# A nanobody against an HTH gntR-type domain-containing protein

The target was an HTH gntR-type domain-containing protein from Oscillospiraceae.

Target sequence: MFSVDFMARQPLYEQIYLSAVNLISHGVLAPNEKLPPIRSVASELGINPNTVTKAYQMLEKDGYIYSTVGRGSFVSPNVDKFEERKKNALREVEKSIGTAIECGAGRKEITEILDKALMNGGLL

Starting nanobody, numbered sequentially: EVQLVESGGGLVQTGDSLRLSCAASGSVSSSAIMAWFRQAPGKQRELVARVYSPDNIYYADFAKVRFTISRDTAKQTVYLQMSSLRPEDTAVYYCAVNNRGVLYWGQGTQVTVSS

The predicted pose of the binder on its target:
Amino acid sequence: MFSVDFMARQPLYEQIYLSAVNLISHGVLAPNEKLPPIRSVASELGINPNTVTKAYQMLEKDGYIYSTVGRGSFVSPNVDKFEERKKNALREVEKSIGTAIECGAGRKEITEILDKALMNGGLL
Amino acid sequence: EVQLVESGGGLVQTGDSLRLSCAASGSVSSSAIMAWFRQAPGKQRELVARVYSPDNIYYADFAKVRFTISRDTAKQTVYLQMSSLRPEDTAVYYCAVNNRGVLYWGQGTQVTVSS
Repeated sequence: MFSVDFMARQPLYEQIYLSAVNLISHGVLAPNEKLPPIRSVASELGINPNTVTKAYQMLEKDGYIYSTVGRGSFVSPNVDKFEERKKNALREVEKSIGTAIECGAGRKEITEILDKALMNGGLL
Repeated sequence: EVQLVESGGGLVQTGDSLRLSCAASGSVSSSAIMAWFRQAPGKQRELVARVYSPDNIYYADFAKVRFTISRDTAKQTVYLQMSSLRPEDTAVYYCAVNNRGVLYWGQGTQVTVSS
């Protein structure tokens, strides 16, 4: 379910975290849906369960999932919080674009960055 | 890279069935997640169904009874069998594939259900 690149320099727990955030943010994992058990993820990816545990702890700390004793981890139903995070992120993008324009960046340069980000973020 | 082509949409009447297909080109992992979303006019895109493996399938509440998602891993194709269609099922239906951490989207296929 989650994807990692063993050749990347990014820590594996961070890759799992971002993979899960991407699925949750795009609605591929639905609110209150149960996440795979840590050991199942670790077995499927061929990695230490502690690495998956760390990623799940980060997801819970950041409010993307919640845990229920004896039942596992679940996607947070807090849709308004995700929308607020998106709105705040878009404001930062707008601010950064403004700064780039002030420094002489043109439409083509900014569009190329957007296109690259969409490829890396999974939208194109 | 992965490209997705949906097919099978069209104009049908209330109560009809339709089968949507989405073929992926390029290299898609057998462990990729394949999904169907829909977007009705003026509404946000919403998950219809998702398949990871034969034993790991998810349906939205509105889809649980009337729709079936299936996957042919060898053909890199995901299907959505829609039964007992209603006017509220009218939307553009999008295929999505999460392959190796990258989410790909198709162009969409229109489904219109008339009274």

All structures were computer models, and every effect on binding was predicted from them rather than measured.

## 1. I33V

The swap I33V in CDR1 made the modelled interaction weaker. Isoleucine had rested against target M1 and L23, whereas valine, one carbon shorter, reached only M1. The nanobody settled differently, with its S31 meeting target E44 and its N98 and R100 hydrogen-bonding to target S19 and S3. These gains apparently could not make up for the lost hydrophobic contact, and the starting design remained the incumbent, the best so far.

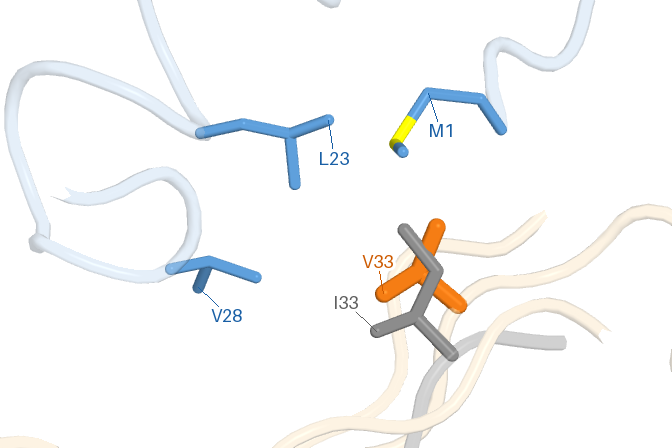
I33V beside target M1, L23 and V28, with the old side chain gray, the new one orange and target residues blue. The close-ups each come from a single predicted structure, whose polar contacts are dashed; the text goes by what most predictions agree on, which may be fewer bonds.

## 2. N98F and V102Q

Together, the CDR3 swaps N98F and V102Q left the modelled interface essentially unchanged. Asparagine 98 had touched target L23, and the larger phenylalanine extended along that helix to S19 and N22. At binder position 102, a glancing contact with target M119 gave way to a hydrogen bond with the backbone of N120. The added contacts brought no clear net benefit, and neither swap was kept.

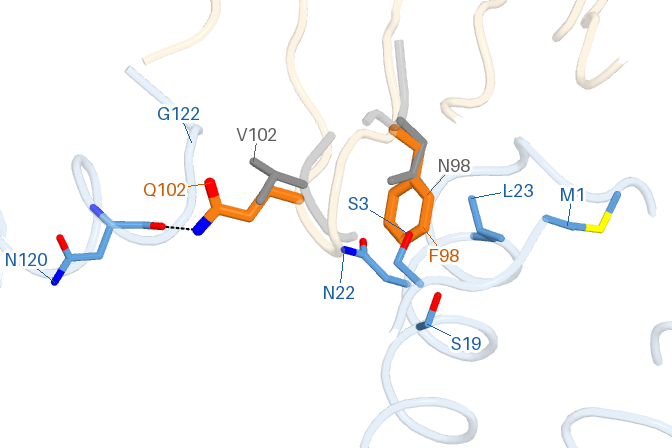
N98F and V102Q with nearby target residues, including S19, N22, L23 and N120.

## 3. R100L

With R100L in CDR3, the nanobody was less likely to bind, by the model. Arginine and leucine both merely brushed target S3, so the contacts did not explain the decline. Leucine may have been poorly suited to a position with little nonpolar surface to cover. The incumbent stayed.

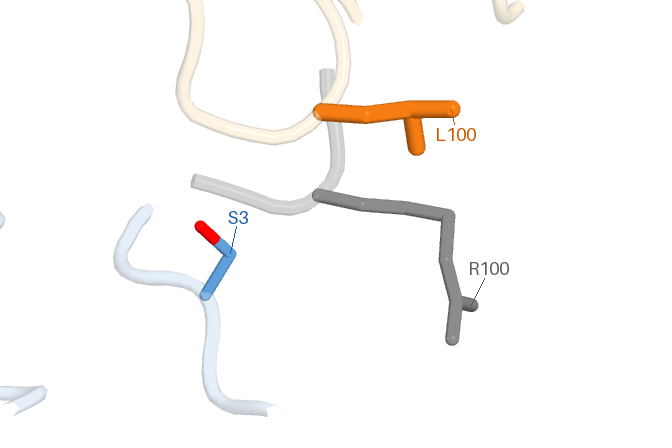
R100L near target S3.

## 4. I33S and Y104N

The calculation strongly disfavored I33S in CDR1 combined with Y104N in CDR3. No reliable bound arrangement emerged. Small, polar serine would be a poor substitute for isoleucine against target M1 and L23. Binder Y104 had made no consistent contact with the target, but its ring might have supported the loop. The damage could not be assigned to either swap alone.

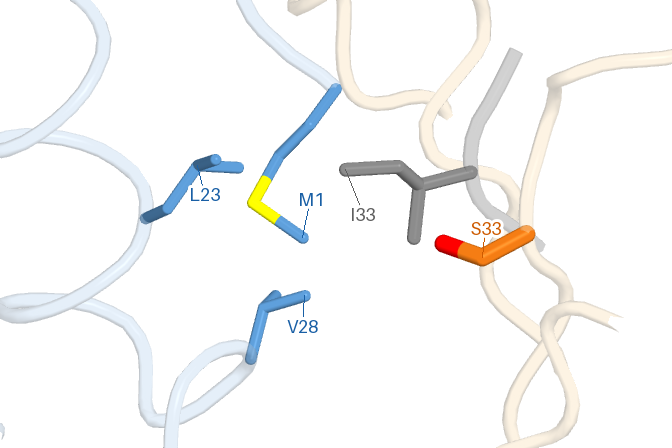
I33S with target M1, L23 and V28.

## 5. I33H and L103Y

When I33H was paired with L103Y in CDR3, the modelled interface deteriorated sharply. The model could not place this variant with confidence. In the incumbent, I33 lay against target M1 and L23, and L103 against target H26 and V28. Bulkier, more polar rings may have fitted these sites badly, although their separate effects were unknown.

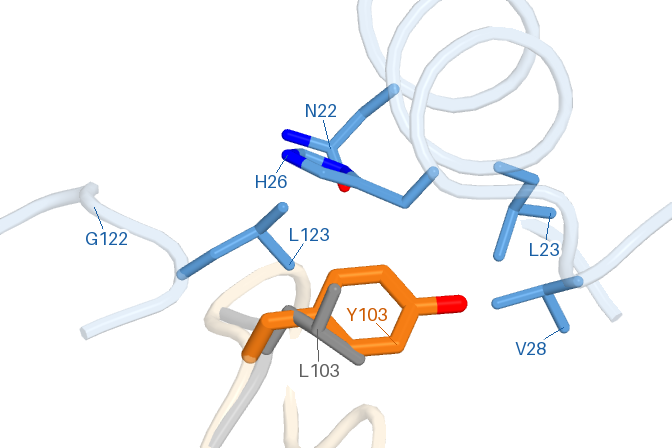
L103Y among target residues including N22, L23, H26 and V28.

## 6. S31R

The modelled interaction grew stronger with S31R in CDR1. Serine had made no lasting contact, while the longer arginine just reached target E44. A positive charge near this helical glutamate plausibly supplied some attraction, though the contact was light and no salt bridge was seen. This variant became the incumbent, and R31 was carried forward.

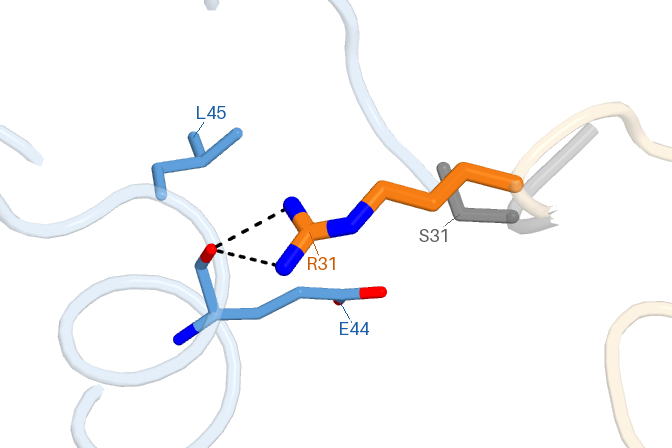
S31R near target E44 and L45.

## 7. I33V and R100Y

The variant carrying I33V and R100Y was disfavored by the calculation. Valine again held target M1 but lost L23. Where arginine had skimmed target S3, tyrosine lay along S3, V4 and D5 and hydrogen-bonded to S3 through its backbone.

Elsewhere, binder R50 met target L29, binder N98 bonded to target S19, and the backbone of binder G101 switched from target S3 to N22. Binder L103 lost target V28. Since I33V had been unfavorable alone, the result said little about Y100, and neither swap was retained.

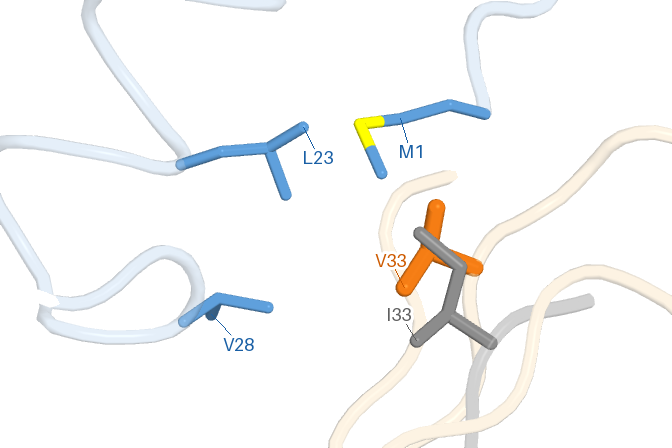
The I33V swap of this pair, with target M1, L23 and V28.

## 8. I33V and N99V

Combining I33V with N99V in CDR3 made the nanobody far less likely to bind, by the model. Valine 33 once more fell short of target L23, while neither residue at binder position 99 engaged the target consistently. The drop was larger than I33V had caused in the starting design, hinting that N99 mattered indirectly, perhaps by shaping CDR3. The incumbent stood.

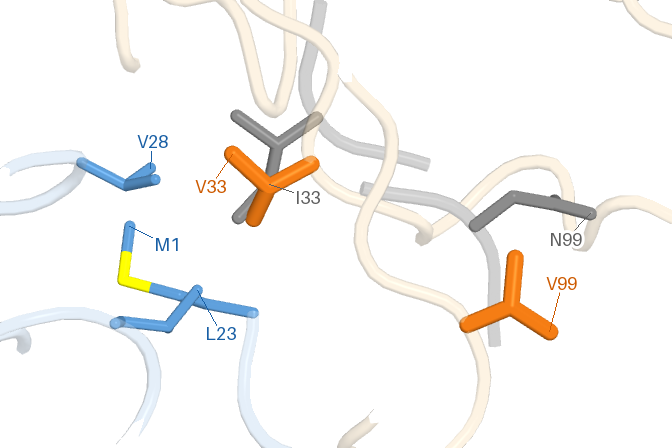
I33V and N99V, with target M1, L23 and V28.

## 9. N98Y and R100Y

With N98Y and R100Y together, the modelled interface improved. Tyrosine 98 kept asparagine's contact with target L23, extended to S3 and hydrogen-bonded to S19. An aromatic ring tipped with a hydroxyl suited this mix of nonpolar and polar surface, offering a bond that phenylalanine could not. Tyrosine 100, like arginine, only grazed target S3.

The contacts pointed toward position 98, but the swaps were not tested separately. Both joined R31 in the new incumbent.

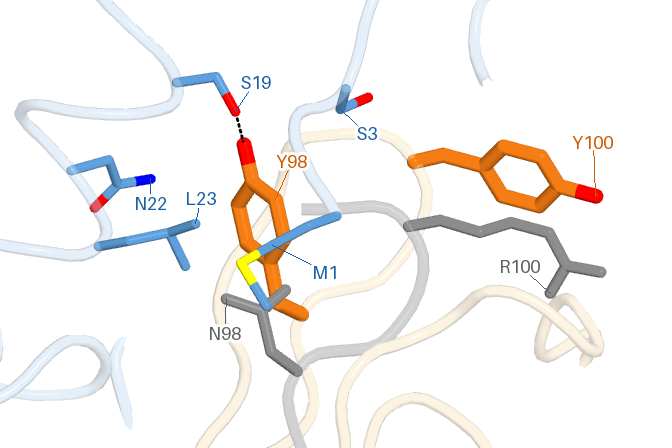
N98Y and R100Y with target residues including S3, S19 and L23.

## 10. Y52L and N99V

The modelled interaction became much weaker with Y52L in CDR2 and N99V. Tyrosine 52 had lain against target M1 and E44, hydrogen-bonding to the backbone of M1 and to E44. Leucine, lacking both ring and hydroxyl, kept none of this, and binder position 99 remained out of contact.

Binder I33 also lost target L23, and binder Y98 lost target S3 and S19, although Y98 and G101 gained hydrogen bonds to target N22. Removing the tyrosine was a plausible cause, but N99V could have contributed. Both swaps were dropped.

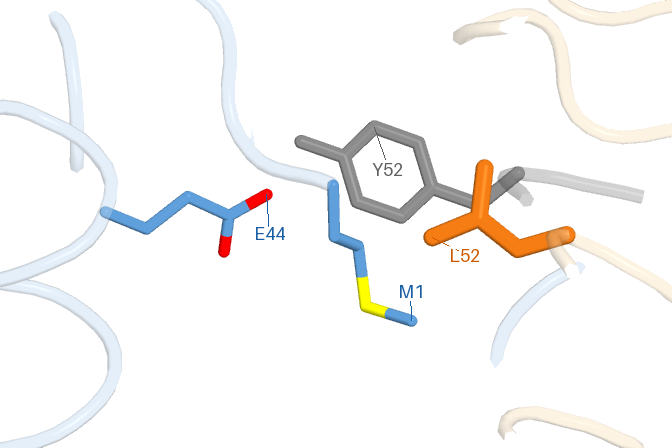
Y52L beside target M1 and E44.

## 11. N99V and L103A

The pair N99V and L103A was heavily disfavored by the calculation. Valine 99 came just within reach of target S3. Leucine 103 had nestled against target H26 and V28, whereas alanine only brushed N22, H26 and N120.

Binder Y98 picked up target N22 and H26, and binder R31 formed a backbone hydrogen bond with target M1. However, binder F37, Y52 and Y58 lost contact with target G27, E44 and E33, respectively. The disturbance thus extended well beyond CDR3, and the incumbent was kept.

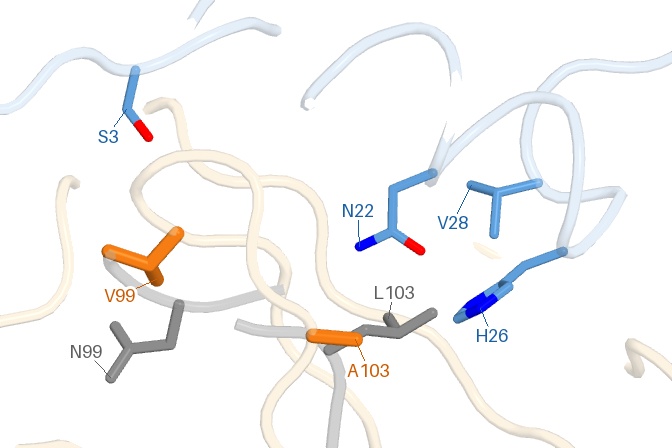
L103A and N99V with target S3, N22, H26 and V28.

## 12. S29T and L103A

By the model, S29T in CDR1 together with L103A made binding less likely. Threonine 29 lightly touched target S3, which serine had not engaged. Alanine 103 again lost target V28 and only skimmed N22 and H26. Binder Y98 traded target S3 for N22 and H26, while binder F37 and Y58 lost target G27 and E33. These recurring changes suggested a response to the missing leucine. Neither swap was adopted.

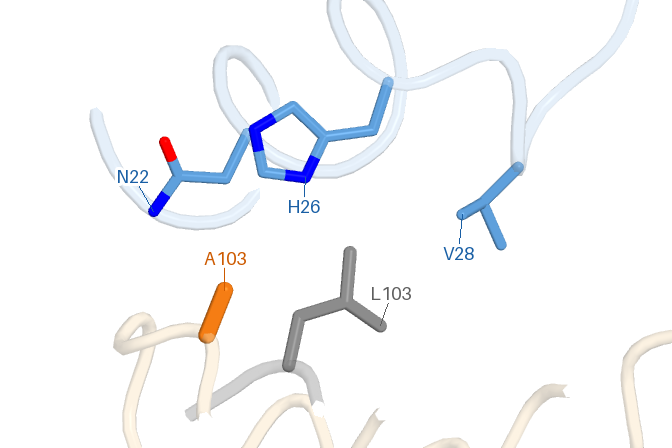
L103A with target N22, H26 and V28.

## 13. L103T

The single swap L103T caused a large deterioration of the modelled interface. Threonine held target H26 but not V28, and the nanobody repositioned. Once more, binder Y98 left target S3 for N22 and H26, and binder F37 and Y58 lost target G27 and E33. A short, partly polar side chain apparently could not replace leucine's hydrophobic reach, so L103 stayed.

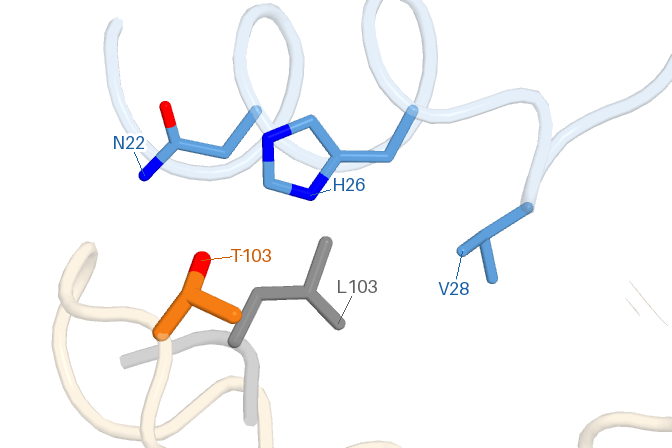
L103T with target N22, H26 and V28.

## 14. Y100R and G101D

Introducing Y100R and G101D in CDR3 weakened the modelled interaction considerably. Binder position 100 still only grazed target S3. Glycine 101 had bonded to S3 through its backbone. Aspartate instead leaned against that serine, hydrogen-bonded to target S19 and made a backbone bond to N22, while binder Y98 lost target S3.

Aspartate may have crowded Y98 or restricted a loop that needed glycine's flexibility, but the return to arginine could also have mattered. The incumbent was unchanged.

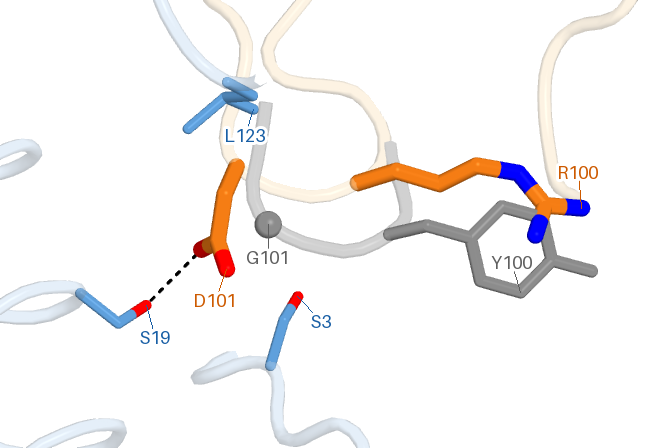
G101D and Y100R with target S3, S19 and L123.

## 15. L103A

On its own, L103A was disfavored by the calculation and was not kept. Alanine gave up leucine's hold on target H26 and V28, retaining only light touches with N22, H26 and N120. Binder Y98 took up both H26 and V28, but binder F37, Y52 and Y58 lost target G27, E44 and E33.

The decline was smaller than when N99V accompanied this swap, supporting a role for binder N99. The contacts did not explain why alanine cost less than threonine.

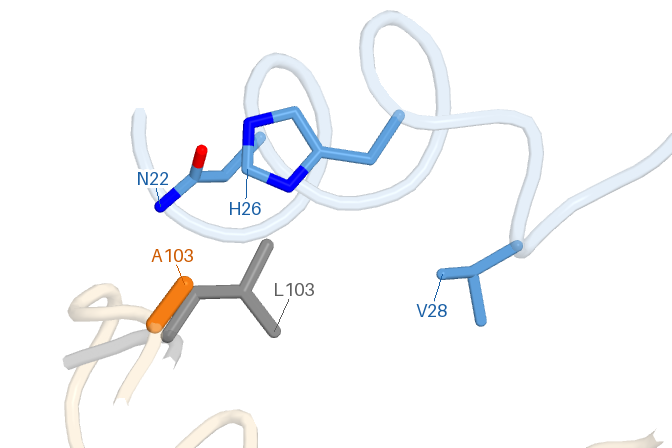
L103A alone, with target N22, H26 and V28.

## 16. I57T

The swap I57T in CDR2 made no appreciable difference to the modelled interaction. Neither side chain made sustained contact with the target, which probably explained why a more polar residue was tolerated. The incumbent kept its isoleucine.

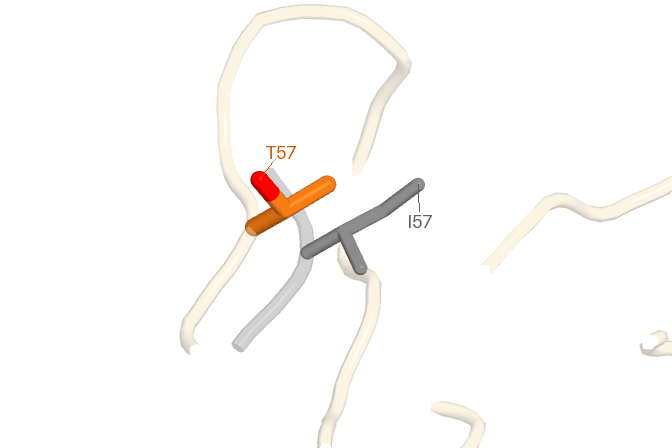
I57T, with no target residue close enough to be drawn.

## 17. R50L

After R50L in CDR2, the nanobody was much less likely to bind, by the model. No dependable complex was obtained. Arginine had formed a salt bridge with target E33, lain against V28 and hydrogen-bonded to the V28 backbone. Leucine could offer nonpolar contact but neither polar interaction, suggesting that arginine's charged tip helped anchor this target loop. The swap was discarded.

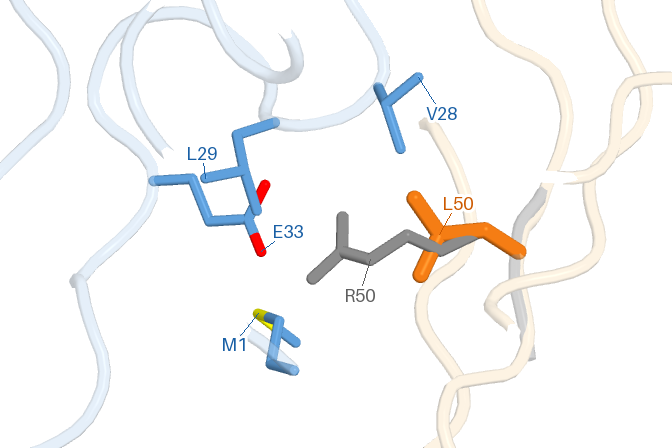
R50L laid onto the earlier design's pose, with target M1, V28, L29 and E33.

## The resulting design

The best design was variant 9, carrying S31R, N98Y and R100Y. The calculation favored it by a wide margin over the starting nanobody, although confidence in its modelled interface was only moderate.

Final sequence: EVQLVESGGGLVQTGDSLRLSCAASGSVSSRAIMAWFRQAPGKQRELVARVYSPDNIYYADFAKVRFTISRDTAKQTVYLQMSSLRPEDTAVYYCAVYNYGVLYWGQGTQVTVSS

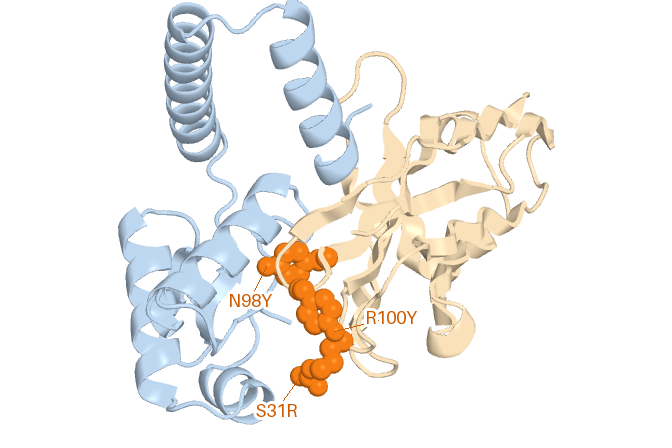
The whole final complex, with the target pale blue, the binder pale orange and the side chains that differ from the start as orange spheres.

## What the target wanted from a binder

The predictions favored aliphatic side chains with sufficient reach at two binder positions: isoleucine at 33, spanning target M1 and L23, and leucine at 103, against target H26 and V28. Binder F37, Y58 and W105 added aromatic contacts along the target stretch from H26 to E33, though they were never varied.

Around this nonpolar surface, the predictions favored residues that combined bulk with polar interactions. Binder R50 paired with target E33 and the V28 backbone, and binder Y52 linked target M1 and E44. Arginine at 31 was beneficial near that same glutamate. In CDR3, the preferred combination was Y98, bridging target S3, S19 and L23, with Y100, alongside the original N99 and G101.

The calculation argued against shortening binder residues 33 or 103, or placing leucine at 50 or 100. Y52L, N99V and G101D also warranted caution, although each was tested only alongside another swap. New hydrogen bonds repeatedly failed to rescue variants that had lost their hydrophobic contacts with target L23 or V28.